The target is a bacterial DsrE family protein, or possibly one domain of it, with the sequence: MDKLLIVWSTAEIEVAKKMVLLYSSVILPRGYWDQAHLMIWGPSAKLLAENKVLQEIVAQVKATGVALSCCVVCSDEYGVTEKLASLGIDMIHTGELLTGALKEDWKVITF

Its site spans helices, strands and connecting loops, mixing small and nonpolar side chains with charged ones. The binder is a nanobody that starts as: DVQLVESGGGLVQPGGSLRLSCAASGFTISDAYMGWFRQAPGKEREFIGGIEEGSDTTYYAVSVKGRFTISRDNSKNTLYLQMNSLRPEDTAVYYCAARIPDSGRPGFYTLYWGQGTLVTVSS

A model of the two together, with the target as the first chain:
Amino acid sequence: MDKLLIVWSTAEIEVAKKMVLLYSSVILPRGYWDQAHLMIWGPSAKLLAENKVLQEIVAQVKATGVALSCCVVCSDEYGVTEKLASLGIDMIHTGELLTGALKEDWKVITF
Amino acid sequence: DVQLVESGGGLVQPGGSLRLSCAASGFTISDAYMGWFRQAPGKEREFIGGIEEGSDTTYYAVSVKGRFTISRDNSKNTLYLQMNSLRPEDTAVYYCAARIPDSGRPGFYTLYWGQGTLVTVSS
Repeated sequence: MDKLLIVWSTAEIEVAKKMVLLYSSVILPRGYWDQAHLMIWGPSAKLLAENKVLQEIVAQVKATGVALSCCVVCSDEYGVTEKLASLGIDMIHTGELLTGALKEDWKVITF
Repeated sequence: DVQLVESGGGLVQPGGSLRLSCAASGFTISDAYMGWFRQAPGKEREFIGGIEEGSDTTYYAVSVKGRFTISRDNSKNTLYLQMNSLRPEDTAVYYCAARIPDSGRPGFYTLYWGQGTLVTVSS
């Protein structure tokens, strides 16, 4: 069982769009991974909440079965928690998720 | 034990219709995101469409929008894919998938896959 956790932290739009979200959108459809999770952690939360183009791409990622979560502490500090939750993103304390993935058999990549 | 069993595949002529079923056991389908994927011989797997947990909100790939319809019957715990106006390029093995939250582990999910059912569209 090949499992991937993608940690998306960057607020750099081109990296978010052309690397993070592009890869996230194809990995389950193309069969590269059996399970995948996109975890939003850091200034990426603010970027996503403010950018409708990225929000549309995230909806495409979600539609393919990739699980989405966001650090609720980060989103609270930016004032964007309600907005991100409305996009269907699971607003959680991400420390347990990251720690569990790193200690278990998930591959973890951070952007 | 979570299981997804697809059925309803077969040979159909262009312009025809088929309905695929995905019988689910071990969970309640309305509690999970569920989706349909397909893989043609020698091609990458392709997302077809999905339905959100707890709602009737559906998504469709551009290649099938307007021709395919996803629905579920909660009383039979079964997901459906109605395929109309079928074309030779719709020939593929069709897979059902379910994303189910792991109990007691915030943020963790397991994505389960069915074994697939073959649809062949040919003159």

Residues are numbered sequentially along each chain rather than by an antibody scheme. Every edit is made in the binder, and each variant is compared with the parent sequence, the best design up to that point. All structures and binding effects here are computed, not measured.

## Variant 1: Y33H and G107W

What happens when Y33H in CDR1 is paired with G107W in CDR3?

Result: Predicted affinity decreases sharply. In the parent, Y33 lies against target A63 and G65 and hydrogen bonds to the A63 backbone, while the backbone of G107 bonds to target H37. The variant has no reliable placement. A smaller ring at 33 or crowding at 107 could be responsible.

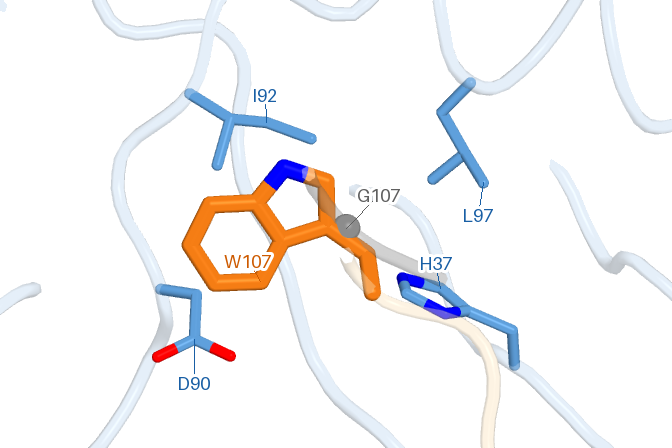
G107W is shown with the old residue in gray, the new in orange, and target H37, D90, I92 and L97 in blue. The close-ups each come from a single predicted structure, whose polar contacts are dashed; the description keeps to bonds found in a majority of the models.

## Variant 2: Y33Q and G107N

How do two polar amides, Y33Q and G107N, fare at the same positions?

Result: The variant is a far poorer predicted binder. Glutamine removes the ring that covers target A63 and G65, and asparagine adds a side chain where the loop meets target H37. The modelled complex is too uncertain to show which matters more.

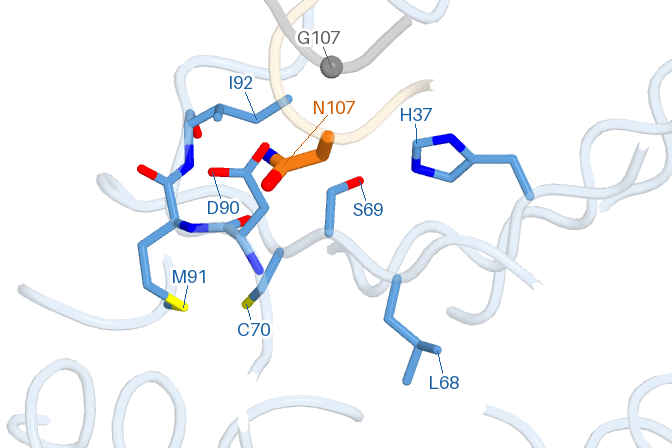
G107N is laid onto the parent's pose, near target H37, D90 and I92.

## Variant 3: F108L and T110I

What do F108L and T110I do in CDR3?

Result: This pair scores far below the parent sequence. F108 normally rests on L97 and G100 of a target helix, whereas T110 only grazes target Q35. Leucine may cover the helix less well, but there is no dependable pose, and the edits are not separated.

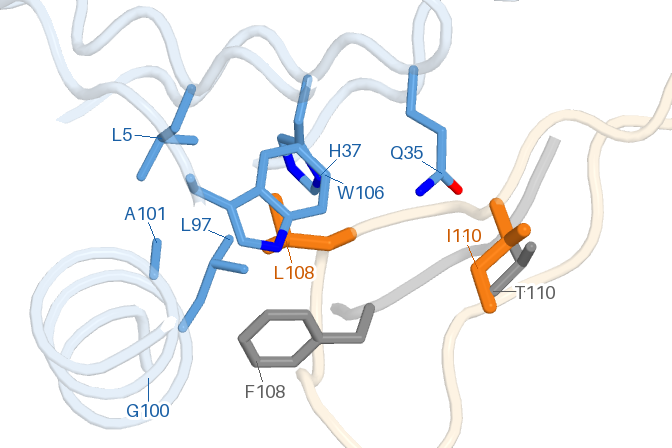
F108L and T110I are placed on the parent's pose, with target Q35, L97, G100 and W106.

## Variant 4: R105Y and G107E

How does the design respond to R105Y with G107E?

Result: It is predicted to bind much more weakly. Tyrosine cannot keep the salt bridge from R105 to target E104, and glutamate brings negative charge to the neighborhood of target D90. A charge mismatch is plausible, though the variant cannot be positioned well enough to check.

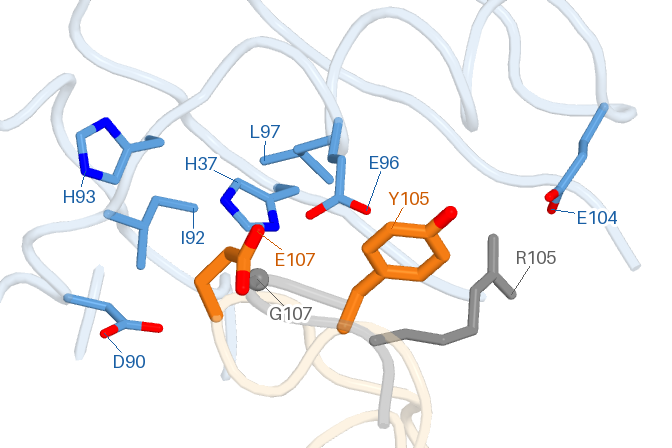
R105Y and G107E are overlaid on the parent's pose, with target H37, D90, E96 and E104.

## Variant 5: Y33W

What is the effect of Y33W alone?

Result: Predicted affinity increases greatly. Tryptophan keeps the hydrogen bond to the target's A63 backbone and the contacts with A63 and G65, and it also reaches T64. Its broad ring seems to suit a patch where small residues leave the backbone accessible. Elsewhere, binder F37 meets target L28, and binder R45 forms a salt bridge with target D34. Y33W is carried forward into the parent sequence.

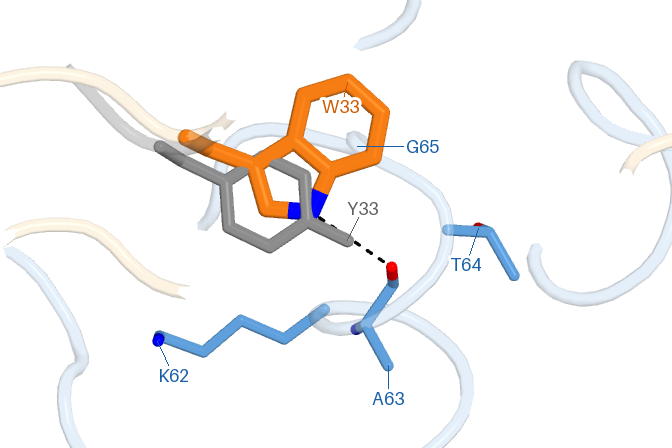
Y33W is shown beside target K62, A63, T64 and G65.

## Variant 6: R99H and F108I

What follows from combining R99H and F108I in CDR3?

Result: The variant scores far below its parent. R99 had hydrogen bonded to the backbone of target G65 and V66, and F108 had covered target E96, L97 and G100. The nanobody now sits differently, with H99 by target V26, P29 and R30, and I108 against target E56, I57 and Q60. These new contacts apparently do not make up for the old ones.

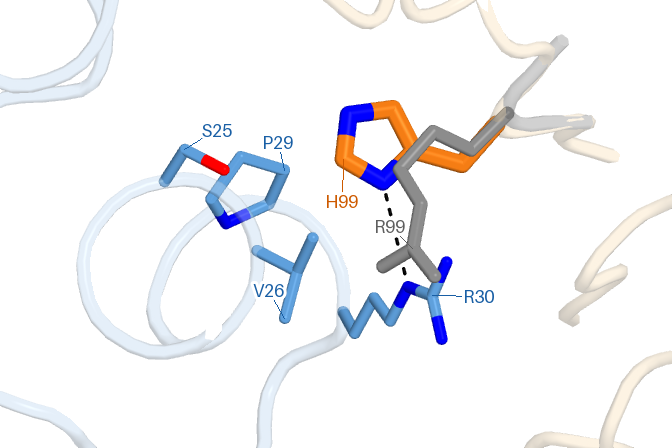
R99H is shown near target S25, V26, P29 and R30, with the parent laid onto the variant's pose.

## Variant 7: W33S

How does a small polar residue, introduced by W33S, compare with tryptophan?

Result: Serine makes a much poorer predicted binder. It has no lasting contact with the target, so the hydrogen bond and the packing along target A63 to G65 disappear. It is probably too short to reach. Some contacts form elsewhere, but binder F37 and R45 both lose their hold on target L28.

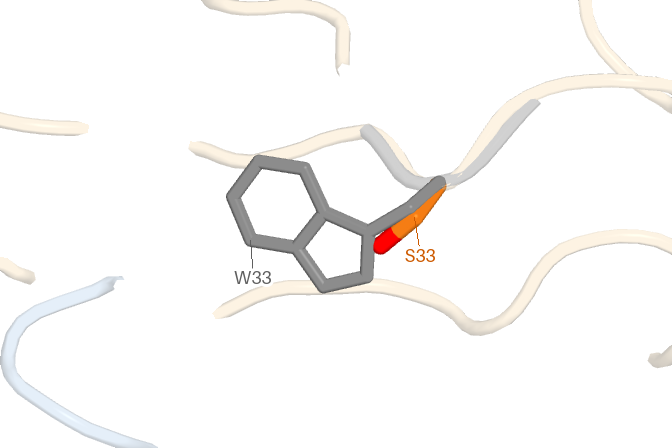
W33S is shown with the parent laid onto the variant's pose and no target residue near enough to draw.

## Variant 8: W33R

What about the long, positively charged side chain of W33R?

Result: Predicted affinity decreases steeply. Arginine gives up the tryptophan's contacts and lies close to target K62, which is also positive. The pose shifts, and binder F37 and R45 again part from target L28. Repulsion likely adds to the cost of losing the ring.

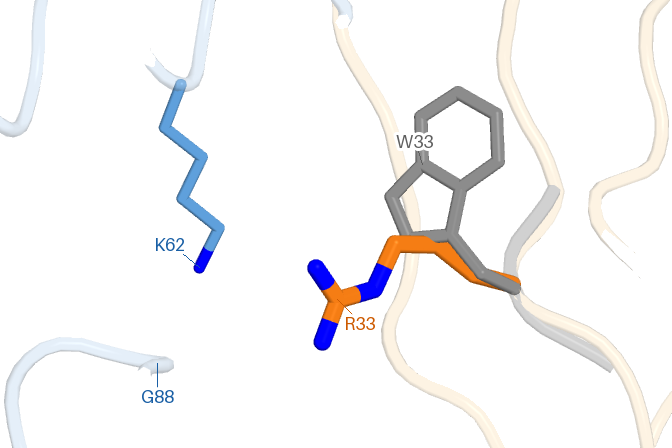
W33R appears with target K62 and G88, the parent overlaid on the variant's pose.

## Variant 9: R99Y and L111Y

What comes of adding two tyrosines to CDR3, through R99Y and L111Y?

Result: The variant is predicted to bind far more weakly. In the parent, R99 holds the target backbone at G65 and V66, while L111 touches target L28 and Q35. In the variant's different pose, Y99 meets target V26, and Y111 bonds to the target's S25 backbone and lies against P29, Q60 and T64. Either edit could drive the rearrangement.

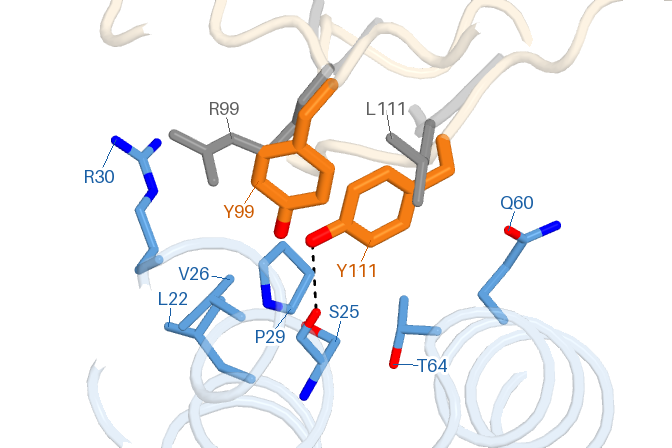
R99Y and L111Y appear with target S25, V26, P29, Q60 and T64, the parent overlaid on the variant's pose.

## Variant 10: R99V

What does R99V do on its own?

Result: It scores far below the parent sequence, and no trustworthy pose emerges. Valine is short and nonpolar, so it cannot supply arginine's hydrogen bonds to the backbone of target G65 and V66. This single edit suggests that those bonds help anchor CDR3.

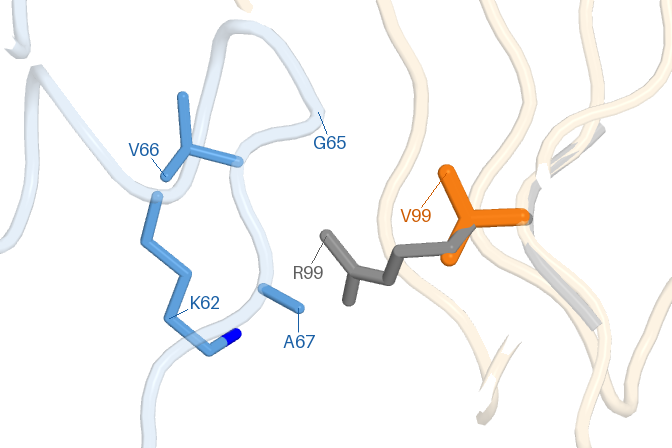
R99V is laid onto the parent's pose, by target K62, G65, V66 and A67.

## Variant 11: E52P and S103P

How do two prolines, E52P in CDR2 and S103P in CDR3, affect the design?

Result: The variant is a far better predicted binder. E52, which forms a salt bridge with target K62 in the starting design, only brushes it in the parent. P52 instead sits against target K62 and A63. Position 103 has no persistent target contact before or after, though proline may stiffen the loop, so neither edit can take sole credit.

Binder T57 gains contact with target A59, and binder Y59 with target P29 and T64. Meanwhile, binder W33 stops packing against target A63, and binder F37 and R45 release target L28. Both prolines join W33 in the parent sequence.

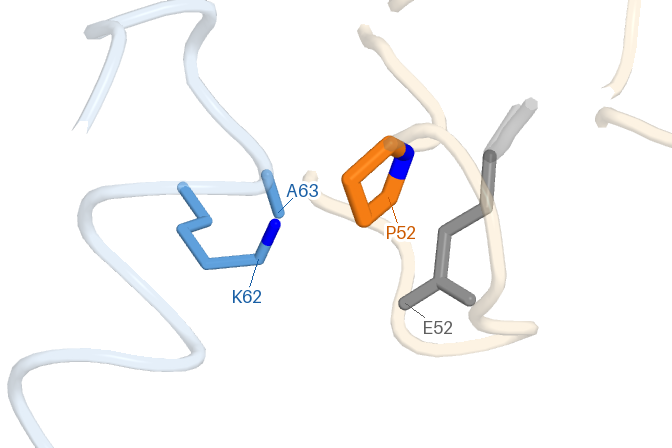
E52P is shown next to target K62 and A63.

## Variant 12: W33Y and F108L

What happens when W33Y restores the original tyrosine alongside F108L?

Result: There is a large decrease in predicted affinity. The parent's W33 covers target T64 and G65, and its F108 fits against target L97, G100 and W106. Both replacements offer less surface, but without a credible pose the contacts cannot explain the loss.

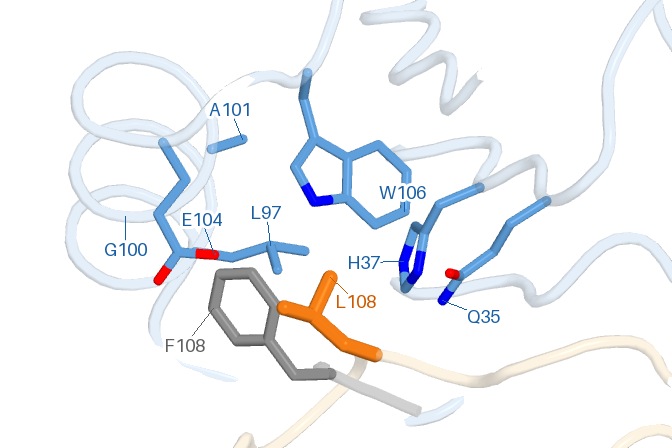
F108L is shown among target residues including L97, G100, A101 and W106.

## Variant 13: R99W

How does a large aromatic side chain fare in R99W?

Result: This variant is predicted to bind much more weakly, and its placement is uncertain. Tryptophan can donate a hydrogen bond, but its rigid ring probably cannot reach the backbone of target G65 and V66 as flexible arginine does. A need for that geometry would also fit the histidine, tyrosine and valine variants.

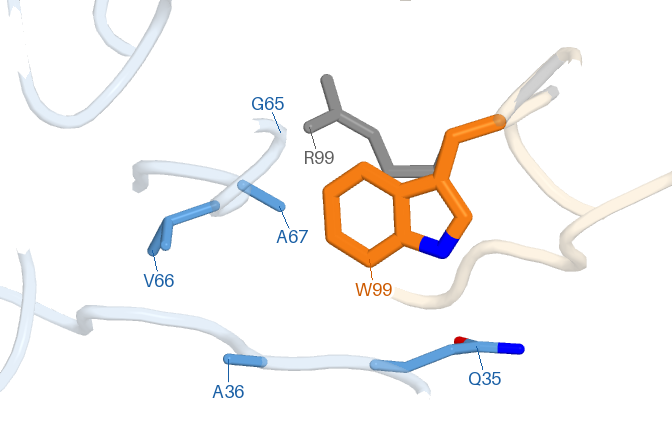
R99W is placed on the parent's pose, near target Q35, G65, V66 and A67.

## Variant 14: G50V

What is the effect of G50V in CDR2?

Result: Valine gives a far poorer predicted binder. G50 makes only glancing contact with target A63, and the variant has no well-defined pose. A branched side chain may crowd the interface or disturb the nanobody itself; the contacts do not say which.

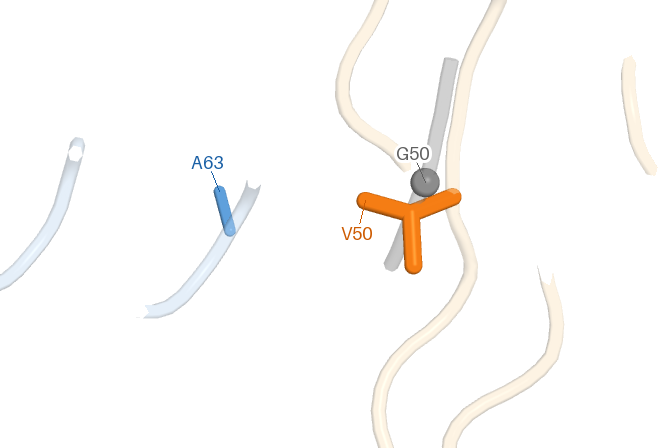
G50V is shown with target A63.

## Variant 15: W33Y and T110I

How does W33Y fare when its partner is T110I?

Result: The variant scores about level with the parent sequence, which is retained. Y33 keeps the hydrogen bond to the target's A63 backbone and covers A63, T64 and G65. I110, like threonine, just skims target Q35, and binder T57 loses contact with target A59.

Tryptophan's earlier advantage may therefore depend on the surrounding sequence, unless T110I compensates for its loss. The comparison also points to F108L as the likelier cause of the drops in variants 3 and 12.

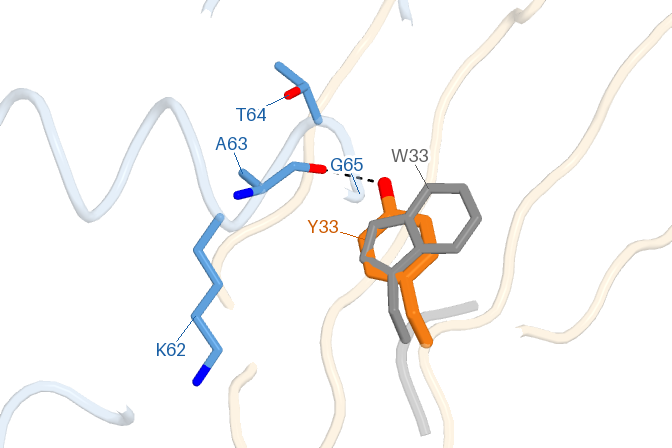
W33Y is shown beside target K62, A63, T64 and G65.

## Variant 16: G107Y

What does G107Y do as a single edit?

Result: Predicted affinity decreases greatly. Tyrosine lies against target I92 and L97, but the backbone hydrogen bond to target H37 is lost, as is the contact of binder P106 with target I92. New contacts from binder F108 to target A101 and binder Y109 to target Q35 do not compensate. Glycine probably allows a close approach or loop shape that side chains obstruct, consistent with the tryptophan, asparagine and glutamate variants.

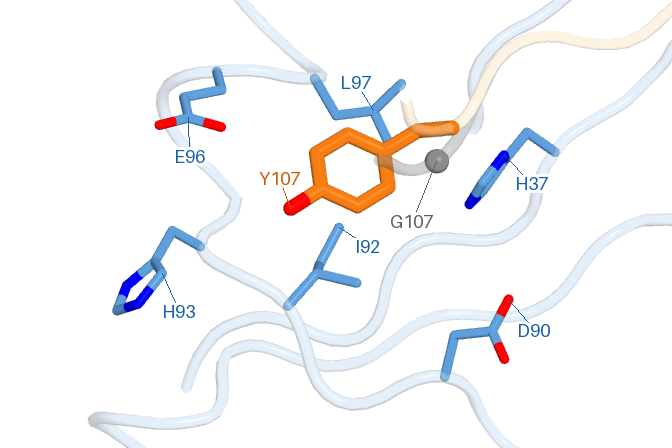
G107Y is shown with target residues including H37, I92 and L97.

## What the target asks of a binder

The best design is variant 11, which carries Y33W, E52P and S103P. It scores far above the start and has a confidently predicted interface. Its sequence is: DVQLVESGGGLVQPGGSLRLSCAASGFTISDAWMGWFRQAPGKEREFIGGIPEGSDTTYYAVSVKGRFTISRDNSKNTLYLQMNSLRPEDTAVYYCAARIPDPGRPGFYTLYWGQGTLVTVSS

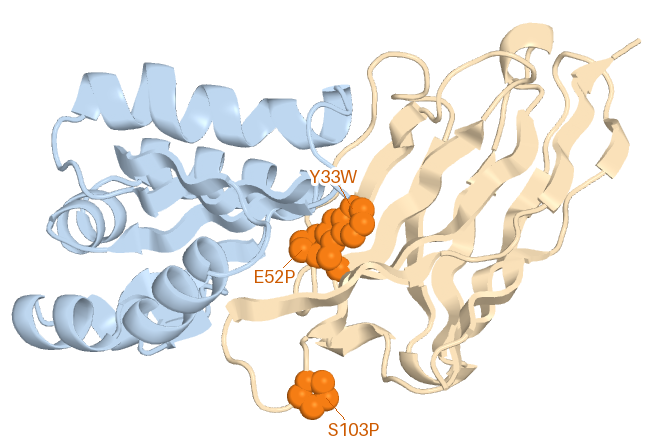
The whole final complex is shown with the target in pale blue, the binder in pale orange and the side chains that differ from the start as orange spheres.

The predictions favor a large aromatic residue that can donate a hydrogen bond at binder position 33, over target A63 to G65. Tryptophan serves, and tyrosine is comparable when the prolines and T110I are present. Beside it, they favor binder R99 bonding to the backbone of target G65 and V66. Binder F47, P52, T57 and Y59 extend the packing across target P29 and the helix around A63, with P52 supported only as a pair with P103.

Further along CDR3, the favored arrangement keeps R105 paired with target E104, P106 against target I92, G107 bonded to target H37, and the F108 ring on target L97, G100 and W106. Binder Y109 and L111 add contacts with target A67 and Q35, respectively.

The predictions disfavor a small or positively charged residue at binder position 33, replacing R99, and adding bulk at G50 or G107. They probably also disfavor an aliphatic residue at 108, though that evidence comes only from paired edits.